Interviewer: The target is a YgiT-type zinc finger domain-containing protein from unclassified Candidatus Altiarchaeales, possibly just one domain of it. What chemical problem does the site pose?

Designer: It combines a helix bearing oily and polar side chains with an exposed strand edge. A binder has to cover the oily surface while offering hydrogen bonds to the backbone beside it. Nothing here is measured, and every structure and effect on binding is a model's prediction.

Interviewer: These are the sequences, numbered sequentially along each chain, without an antibody scheme.

Target: MKTCYSCKGNVVRKKINIEINGVVVQDVEAEVCERCGEEYFNTRTATFIQNVARFVEKEKAQVMATPVSA

Starting nanobody: QVQLQESGGGLVQAGGSLRLSCAASGNLFNILAMGWYRQAPGKEREFVASILSDDALLYADSVKGRFTISRDNAKNTVYLQMNSLKPEDTAVYYCAVTKTLDEDGTDYEYYWGQGTQVTVSS

Predicted structure:
């Protein structure tokens, strides 16, 4: 059982929805403090969401970047 | 090595539907996400939708409410149900598998299919 870094409250796992810069994220697992409501995300998940958001931002800025091909 | 086999593309009239499938095989350890990207003529490849290993669903705003991503873990297959198609959805759709290269997920390796053409006529 984890405790909140900010307030030492009990942290519970739940699924939430978020929107970030042109990307809609549904049913993402987060750990949420029952006392203060602070949300904590798995590092791998948060980093992937950020990378997708940067992908979308490259399109908005009209950067001529070529995606890496397998 | 990850190998991706896409199917389900084609020609459809505006307002129609298509369902894309992508079967993954090969080295499937450390997969973070499976999803779809697309590239229209003269444009950069853009994100469409992904499903994460923990089942979170990601959609570009432009397809939210029209497209639905899903996965069959037993078949290592991801699907993209595309409804209410518009001419601007015309593109080559690429299946992508993303593997993390470290525990913190700061490095990714993308594996791409060969692409399937989706053409939406007015």
């Amino acid at each position: 059982m984890k405790t909140c870094y900010s307030c030492k409250g009990n942290v519970v796992r739940k699924k939430i929805n978020i929107e970030i810069n042109g990307v809609v994220v549904q049913d993402v697992e987060a750990e949420v403090c029952e006392r203060c409501g602070e949300e904590y995300f798995n590092t791998r998940t948060a980093t992937f969401i950020q990378n997708v958001a940067r992908f979308v931002e490259k399109e908005k800025a009209q950067v001529m970047a070529t995606p890496v091909s397998a | 090595q990850v190998q991706l086999q896409e199917s389900g593309g084609g020609l459809v009239q505006a307002g129609g539907s298509l369902r894309l499938s992508c079967a993954a095989s090969g080295n499937l350890f450390n997969i973070l996400a499976m999803g779809w990207y697309r590239q229209a003529p003269g444009k950069e490849r853009e994100f469409v939708a992904s499903i994460l290993s923990d089942d979170a669903l990601l959609y570009a705003d432009s397809v939210k409410g029209r497209f639905t991503i899903s996965r069959d873990n037993a078949k290592n297959t991801v699907y993209l149900q595309m409804n209410s198609l518009k001419p601007e959805d015309t593109a080559v759709y690429y299946c992508a598998v993303t593997k993390t290269l470290d525990e913190d997920g700061t490095d990714y390796e993308y594996y791409w299919g060969q692409g399937t053409q989706v053409t939406v006529s007015s």

How do they meet?

Designer: The nanobody's Leu57, Tyr59 and Asp61 form backbone hydrogen bonds with the target's Gln26, Val24 and Gly22. Its Leu32, Ala33, Ser50, Leu52, Leu58 and Thr98 gather around the target's helical Phe48. Mutations are always in the nanobody, and each round builds on the current lead.

Interviewer: What happens with Leu57Ala in CDR2, plus Thr98Trp and Asp104Glu in CDR3?

Designer: Predicted affinity decreases sharply, and no reliable pose emerges. In the lead, Leu57 pairs with the target strand, Thr98 rests on the target's Phe48, and Asp104 grazes its Thr43 and Arg44. Tryptophan may crowd Phe48, but the three effects cannot be separated.

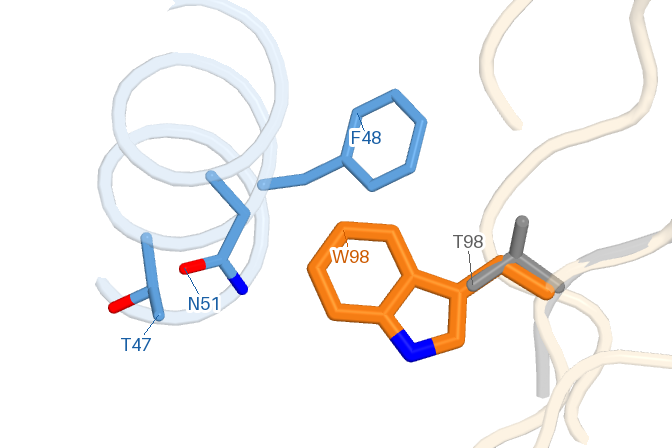
Thr98Trp is overlaid on the earlier pose near target Thr47, Phe48 and Asn51, with the old side chain gray, the new one orange and the target's residues blue. Here and below, any dashes link polar atoms that lie close in one sampled model; only those that persist from model to model count as bonds in the text.

Interviewer: And Gly105Ser, in CDR3?

Designer: It is predicted to be damaging. Glycine brushes the target's Arg44 and Thr47, whereas serine holds no lasting contact. The pose shifts, and the binder's Leu32 and Ala33 leave the target's Phe48, despite new contacts such as a hydrogen bond from binder Tyr37 to target Glu59. This version of the loop may need glycine's flexibility.

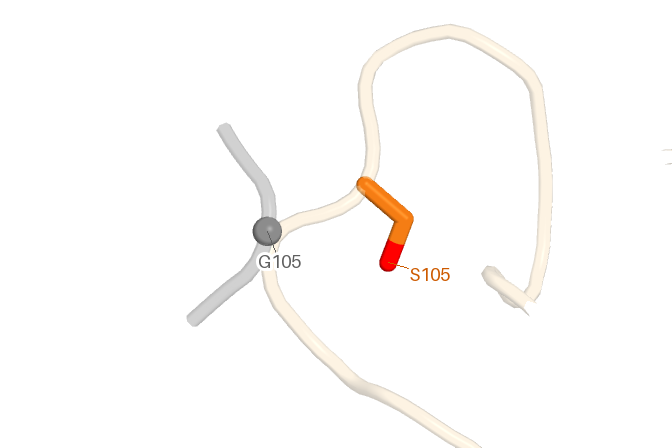
Gly105Ser is shown with the old binder laid onto the new pose.

Interviewer: What about Ser50Leu, in CDR2?

Designer: The predicted loss of affinity is large. Serine sits against the target's Phe48, and with leucine the model cannot place the binder convincingly. An oily side chain suits an aromatic neighbor only if there is room, and here there probably isn't.

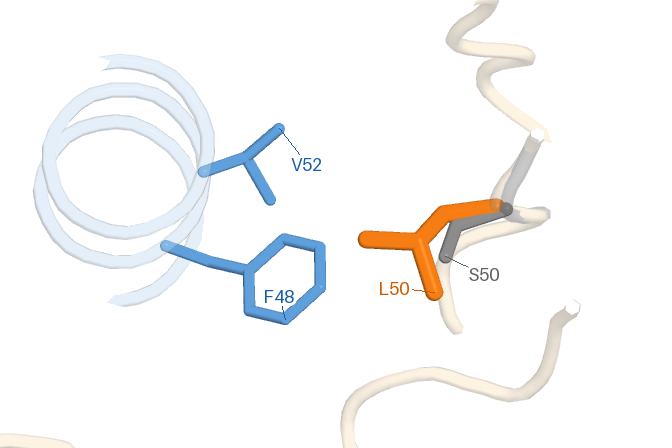
Ser50Leu is overlaid on the earlier pose beside target Phe48 and Val52.

Interviewer: How do Asp54Glu, Asp55His and Leu58Phe fare together in CDR2?

Designer: They are predicted to be severely damaging, leaving no trustworthy complex. Asp54 only skims the target's Lys15 and Thr45, and Asp55 has no regular partner. Leu58, however, nestles among the target's Val23, Val25, Phe48 and Val52, between strand and helix. A rigid ring might not fit there, though this round doesn't isolate it.

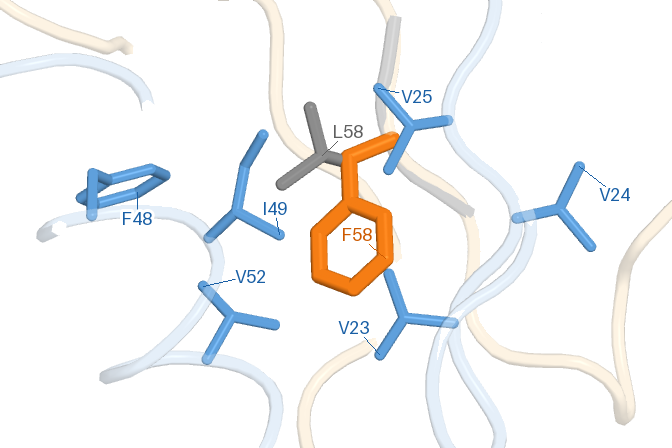
Leu58Phe is overlaid on the earlier pose among target Val23, Val25, Phe48, Ile49 and Val52.

Interviewer: What of Ser50Val and Leu52Tyr in CDR2, with Gly105Ala in CDR3?

Designer: Predicted affinity drops steeply, and the pose becomes uncertain. Ser50 and Leu52 both lean on the target's Phe48, with Leu52 also reaching Thr45, while Gly105 lies at the rim. All three replacements add bulk, so crowding is plausible, without any one being singled out.

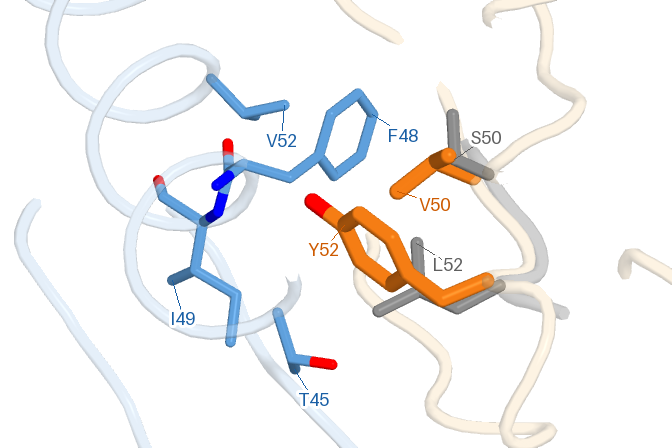
Leu52Tyr and Ser50Val are overlaid on the earlier pose near target Thr45, Phe48, Ile49 and Val52.

Interviewer: What comes of Thr100Trp, Glu103Asp and Gly105Ser, all in CDR3?

Designer: Predicted affinity increases, and this becomes the current lead. Thr100 has no stable contact, but tryptophan lies against the target's Arg44, as the binder's Thr106 now does. Asp103 loses glutamate's faint touch on Arg44, and Ser105 only grazes it. The binder's Leu32 gives up Arg44, and its Ser50 gives up Phe48.

A broad aromatic ring is a natural partner for arginine, so tryptophan is an attractive explanation, but the credit belongs to the trio. Gly105Ser, unfavorable alone, is carried forward in this new setting.

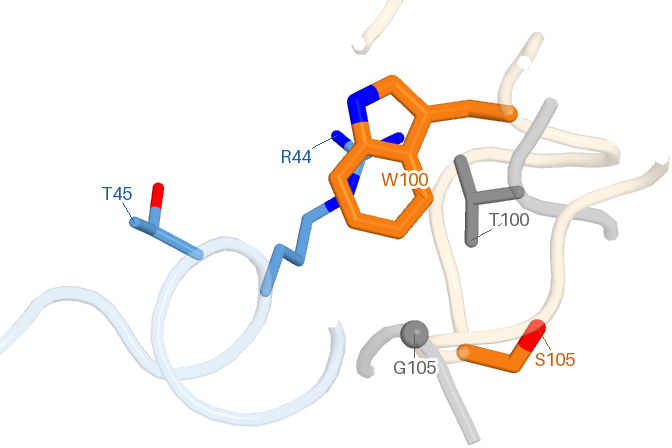
Thr100Trp and Gly105Ser are shown with target Arg44 and Thr45.

Interviewer: What does Leu52Tyr do by itself?

Designer: It is predicted to be highly damaging. Leucine contacts the target's Phe48, while tyrosine yields no dependable pose. This time the mutation stands alone, which suggests that the space is too tight for a large ring.

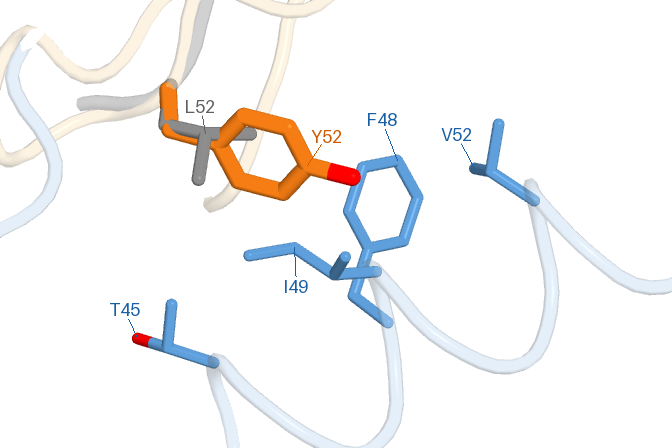
Leu52Tyr is overlaid on the earlier pose near target Thr45, Phe48, Ile49 and Val52.

Interviewer: How about Tyr59Asn, where CDR2 meets the strand?

Designer: Predicted affinity decreases greatly. The backbone bond to the target's Val24 survives, and asparagine replaces tyrosine's packing on Gln26 with a hydrogen bond, but the binder adopts a different pose. A small polar group seems a poor substitute for the ring's flat surface.

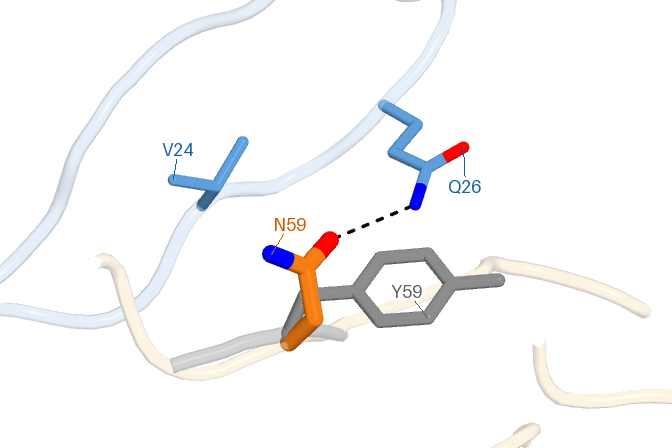
Tyr59Asn is shown near target Val24 and Gln26, with the old binder laid onto the new pose.

Interviewer: And Leu32Lys, in CDR1?

Designer: The model predicts a large decrease in affinity. Leucine lies on the target's Phe48, whereas lysine ends up against Phe55, farther along the helix, in another pose. A positive charge is probably unwelcome on this oily patch, close to the target's Arg44.

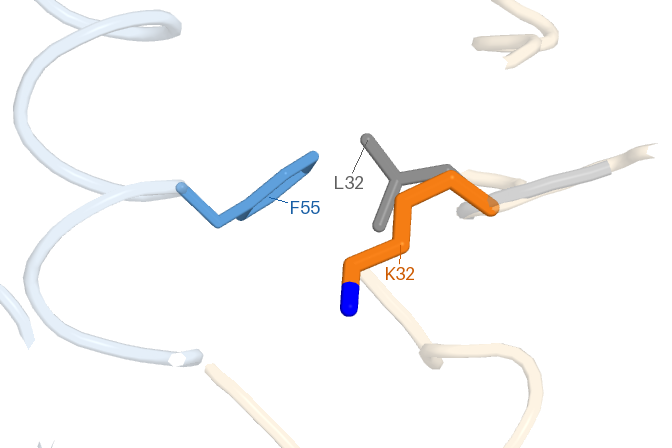
Leu32Lys is shown beside target Phe55, with the old binder laid onto the new pose.

Interviewer: What follows from Tyr110Lys, in CDR3?

Designer: It is predicted to be very damaging, with no credible pose. Tyrosine makes only glancing contact with the target's Phe48 and Val52, which hardly explains so large an effect. Its ring may support the loop or shelter the oily interface.

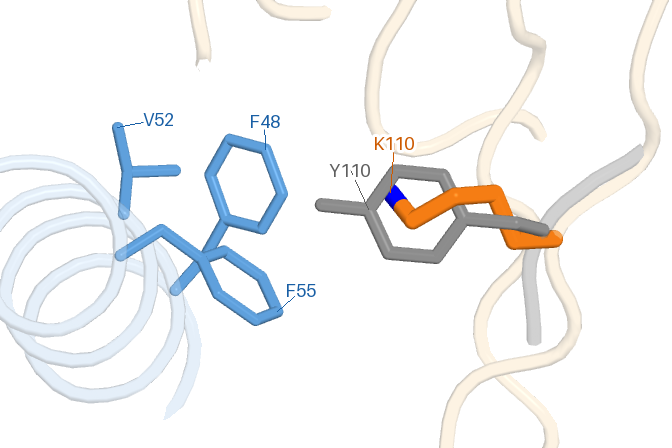
Tyr110Lys is overlaid on the earlier pose near target Phe48, Val52 and Phe55.

Interviewer: What about Tyr59Phe?

Designer: It is predicted to be tolerated, with no clear gain, so the lead keeps tyrosine. Phenylalanine preserves both the backbone bond to the target's Val24 and the packing on Gln26. Elsewhere, the binder's Ser50 and Tyr108 pick up target Phe48 and Thr47, while its Thr106 leaves Arg44. The hydroxyl appears dispensable.

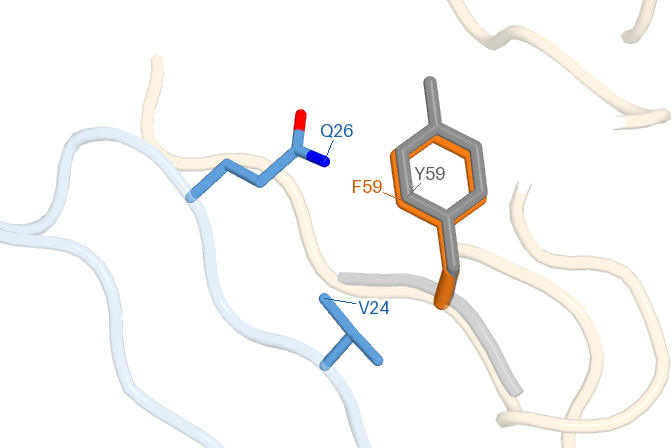
Tyr59Phe is shown with target Val24 and Gln26.

Interviewer: And Thr106Tyr, in CDR3?

Designer: Predicted affinity is essentially unchanged, and threonine stays. Tyrosine rests on the target's Thr43 instead of Arg44, and the binder's Ser50 and Tyr108 gain the same contacts as in the previous round. This position seems to have room for a ring without profiting from it.

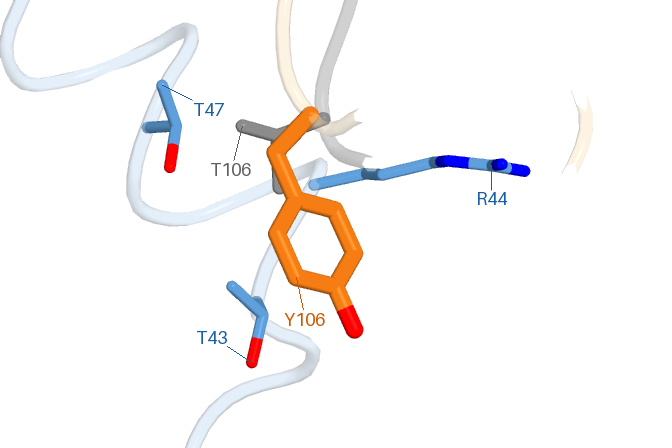
Thr106Tyr is shown with target Thr43, Arg44 and Thr47.

Interviewer: How does Tyr59Val do?

Designer: Predicted affinity decreases. Valine retains the backbone bond to the target's Val24 and still touches Gln26, but the pose shifts and the binder's Thr106 loses Arg44. Taken with asparagine and phenylalanine, this suggests that position 59 needs an aromatic ring, with oiliness alone being insufficient.

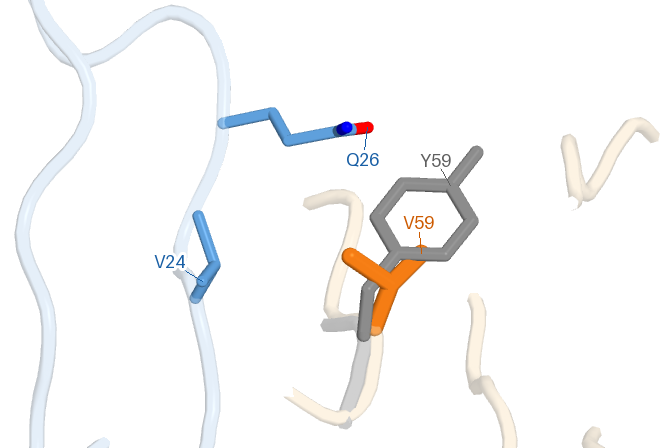
Tyr59Val is shown near target Val24 and Gln26, with the old binder laid onto the new pose.

Interviewer: What happens with Ala56Tyr, in CDR2?

Designer: Heavy damage to affinity is predicted. Alanine tucks against the target's Val28, and with tyrosine the model settles on no convincing arrangement. The ring may obstruct the close approach that the neighboring backbone pairing requires.

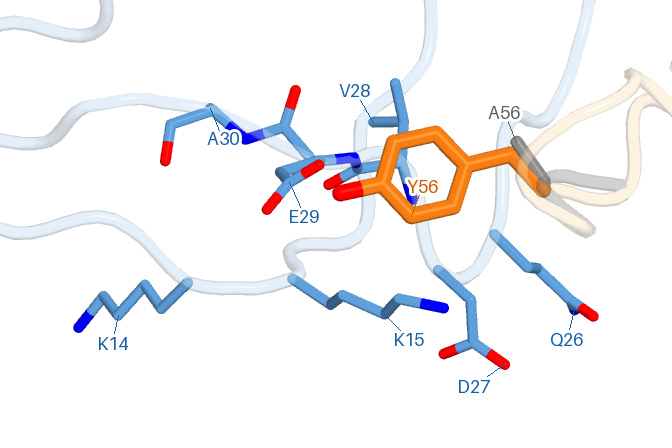
Ala56Tyr is overlaid on the earlier pose near target Lys15, Gln26, Asp27, Val28 and Glu29.

Interviewer: And Leu32Arg?

Designer: It is predicted to be damaging, though less so than lysine. Again the pose changes, and the side chain trades the target's Phe48 for Phe55. Both positive replacements behave alike, pointing to a preference for an uncharged, oily residue.

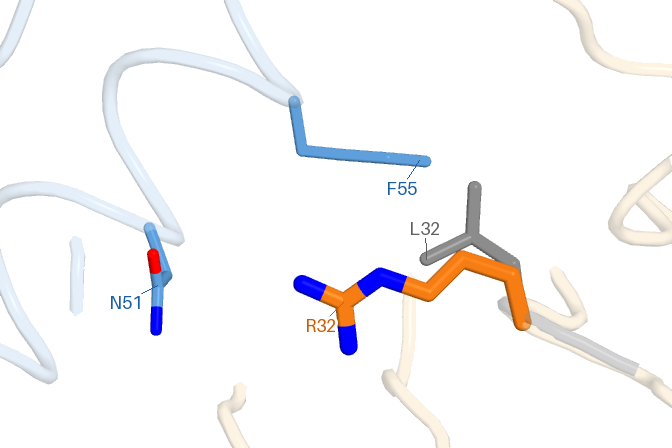
Leu32Arg is shown near target Asn51 and Phe55, with the old binder laid onto the new pose.

Interviewer: What does Leu52Thr do?

Designer: It is predicted to be advantageous and joins the current lead. Threonine keeps leucine's contact with the target's Phe48. The binder's Ser50 returns to that ring and its Asp54 gains a hydrogen bond to target Thr45, although its Thr106 leaves Arg44. A smaller residue may let CDR2 settle closer, which would also fit the result with tyrosine.

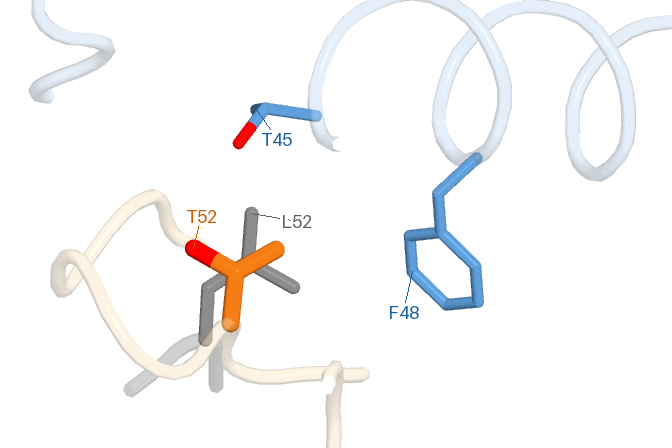
Leu52Thr is shown with target Thr45 and Phe48.

Interviewer: Which design comes out best overall?

Designer: The one carrying Leu52Thr, Thr100Trp, Glu103Asp and Gly105Ser. Its predicted affinity is far above the starting nanobody's, though confidence in the modelled interface is only moderate.

Final nanobody: QVQLQESGGGLVQAGGSLRLSCAASGNLFNILAMGWYRQAPGKEREFVASITSDDALLYADSVKGRFTISRDNAKNTVYLQMNSLKPEDTAVYYCAVTKWLDDDSTDYEYYWGQGTQVTVSS

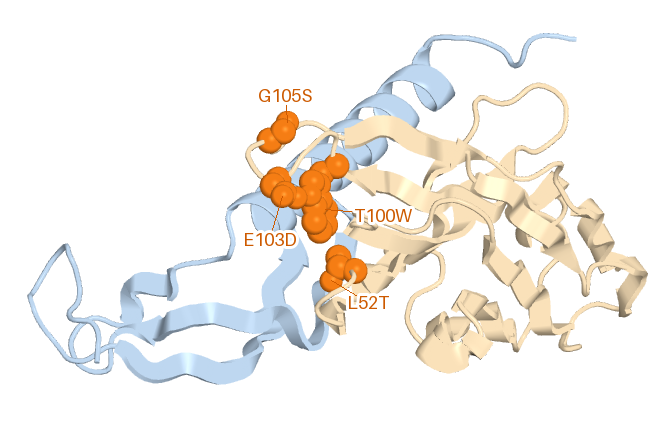
The whole final complex is shown with the target pale blue, the binder pale orange and the side chains that differ from the start as orange spheres.

Interviewer: So what does this target want from a binder?

Designer: The predictions favor a close fit around the target's Phe48, using oily Leu32 and small residues at binder positions 33, 50 and 52. Leu58 bridges helix and strand, while framework Tyr37 and Phe47 cover the target's Phe55. Along the strand edge, they favor backbone pairing through binder positions 57, 59 and 61, with a small residue at 56 and an aromatic ring at 59.

At the target's Arg44, the favored CDR3 offers Trp100 for packing and, in the final model, backbone hydrogen bonds from Asp102, Asp103 and Ser105, although its three mutations are supported only as a group. The predictions argue against added bulk at binder positions 50, 52 and 56, positive charge at 32, lysine in place of Tyr110, and losing the ring at 59.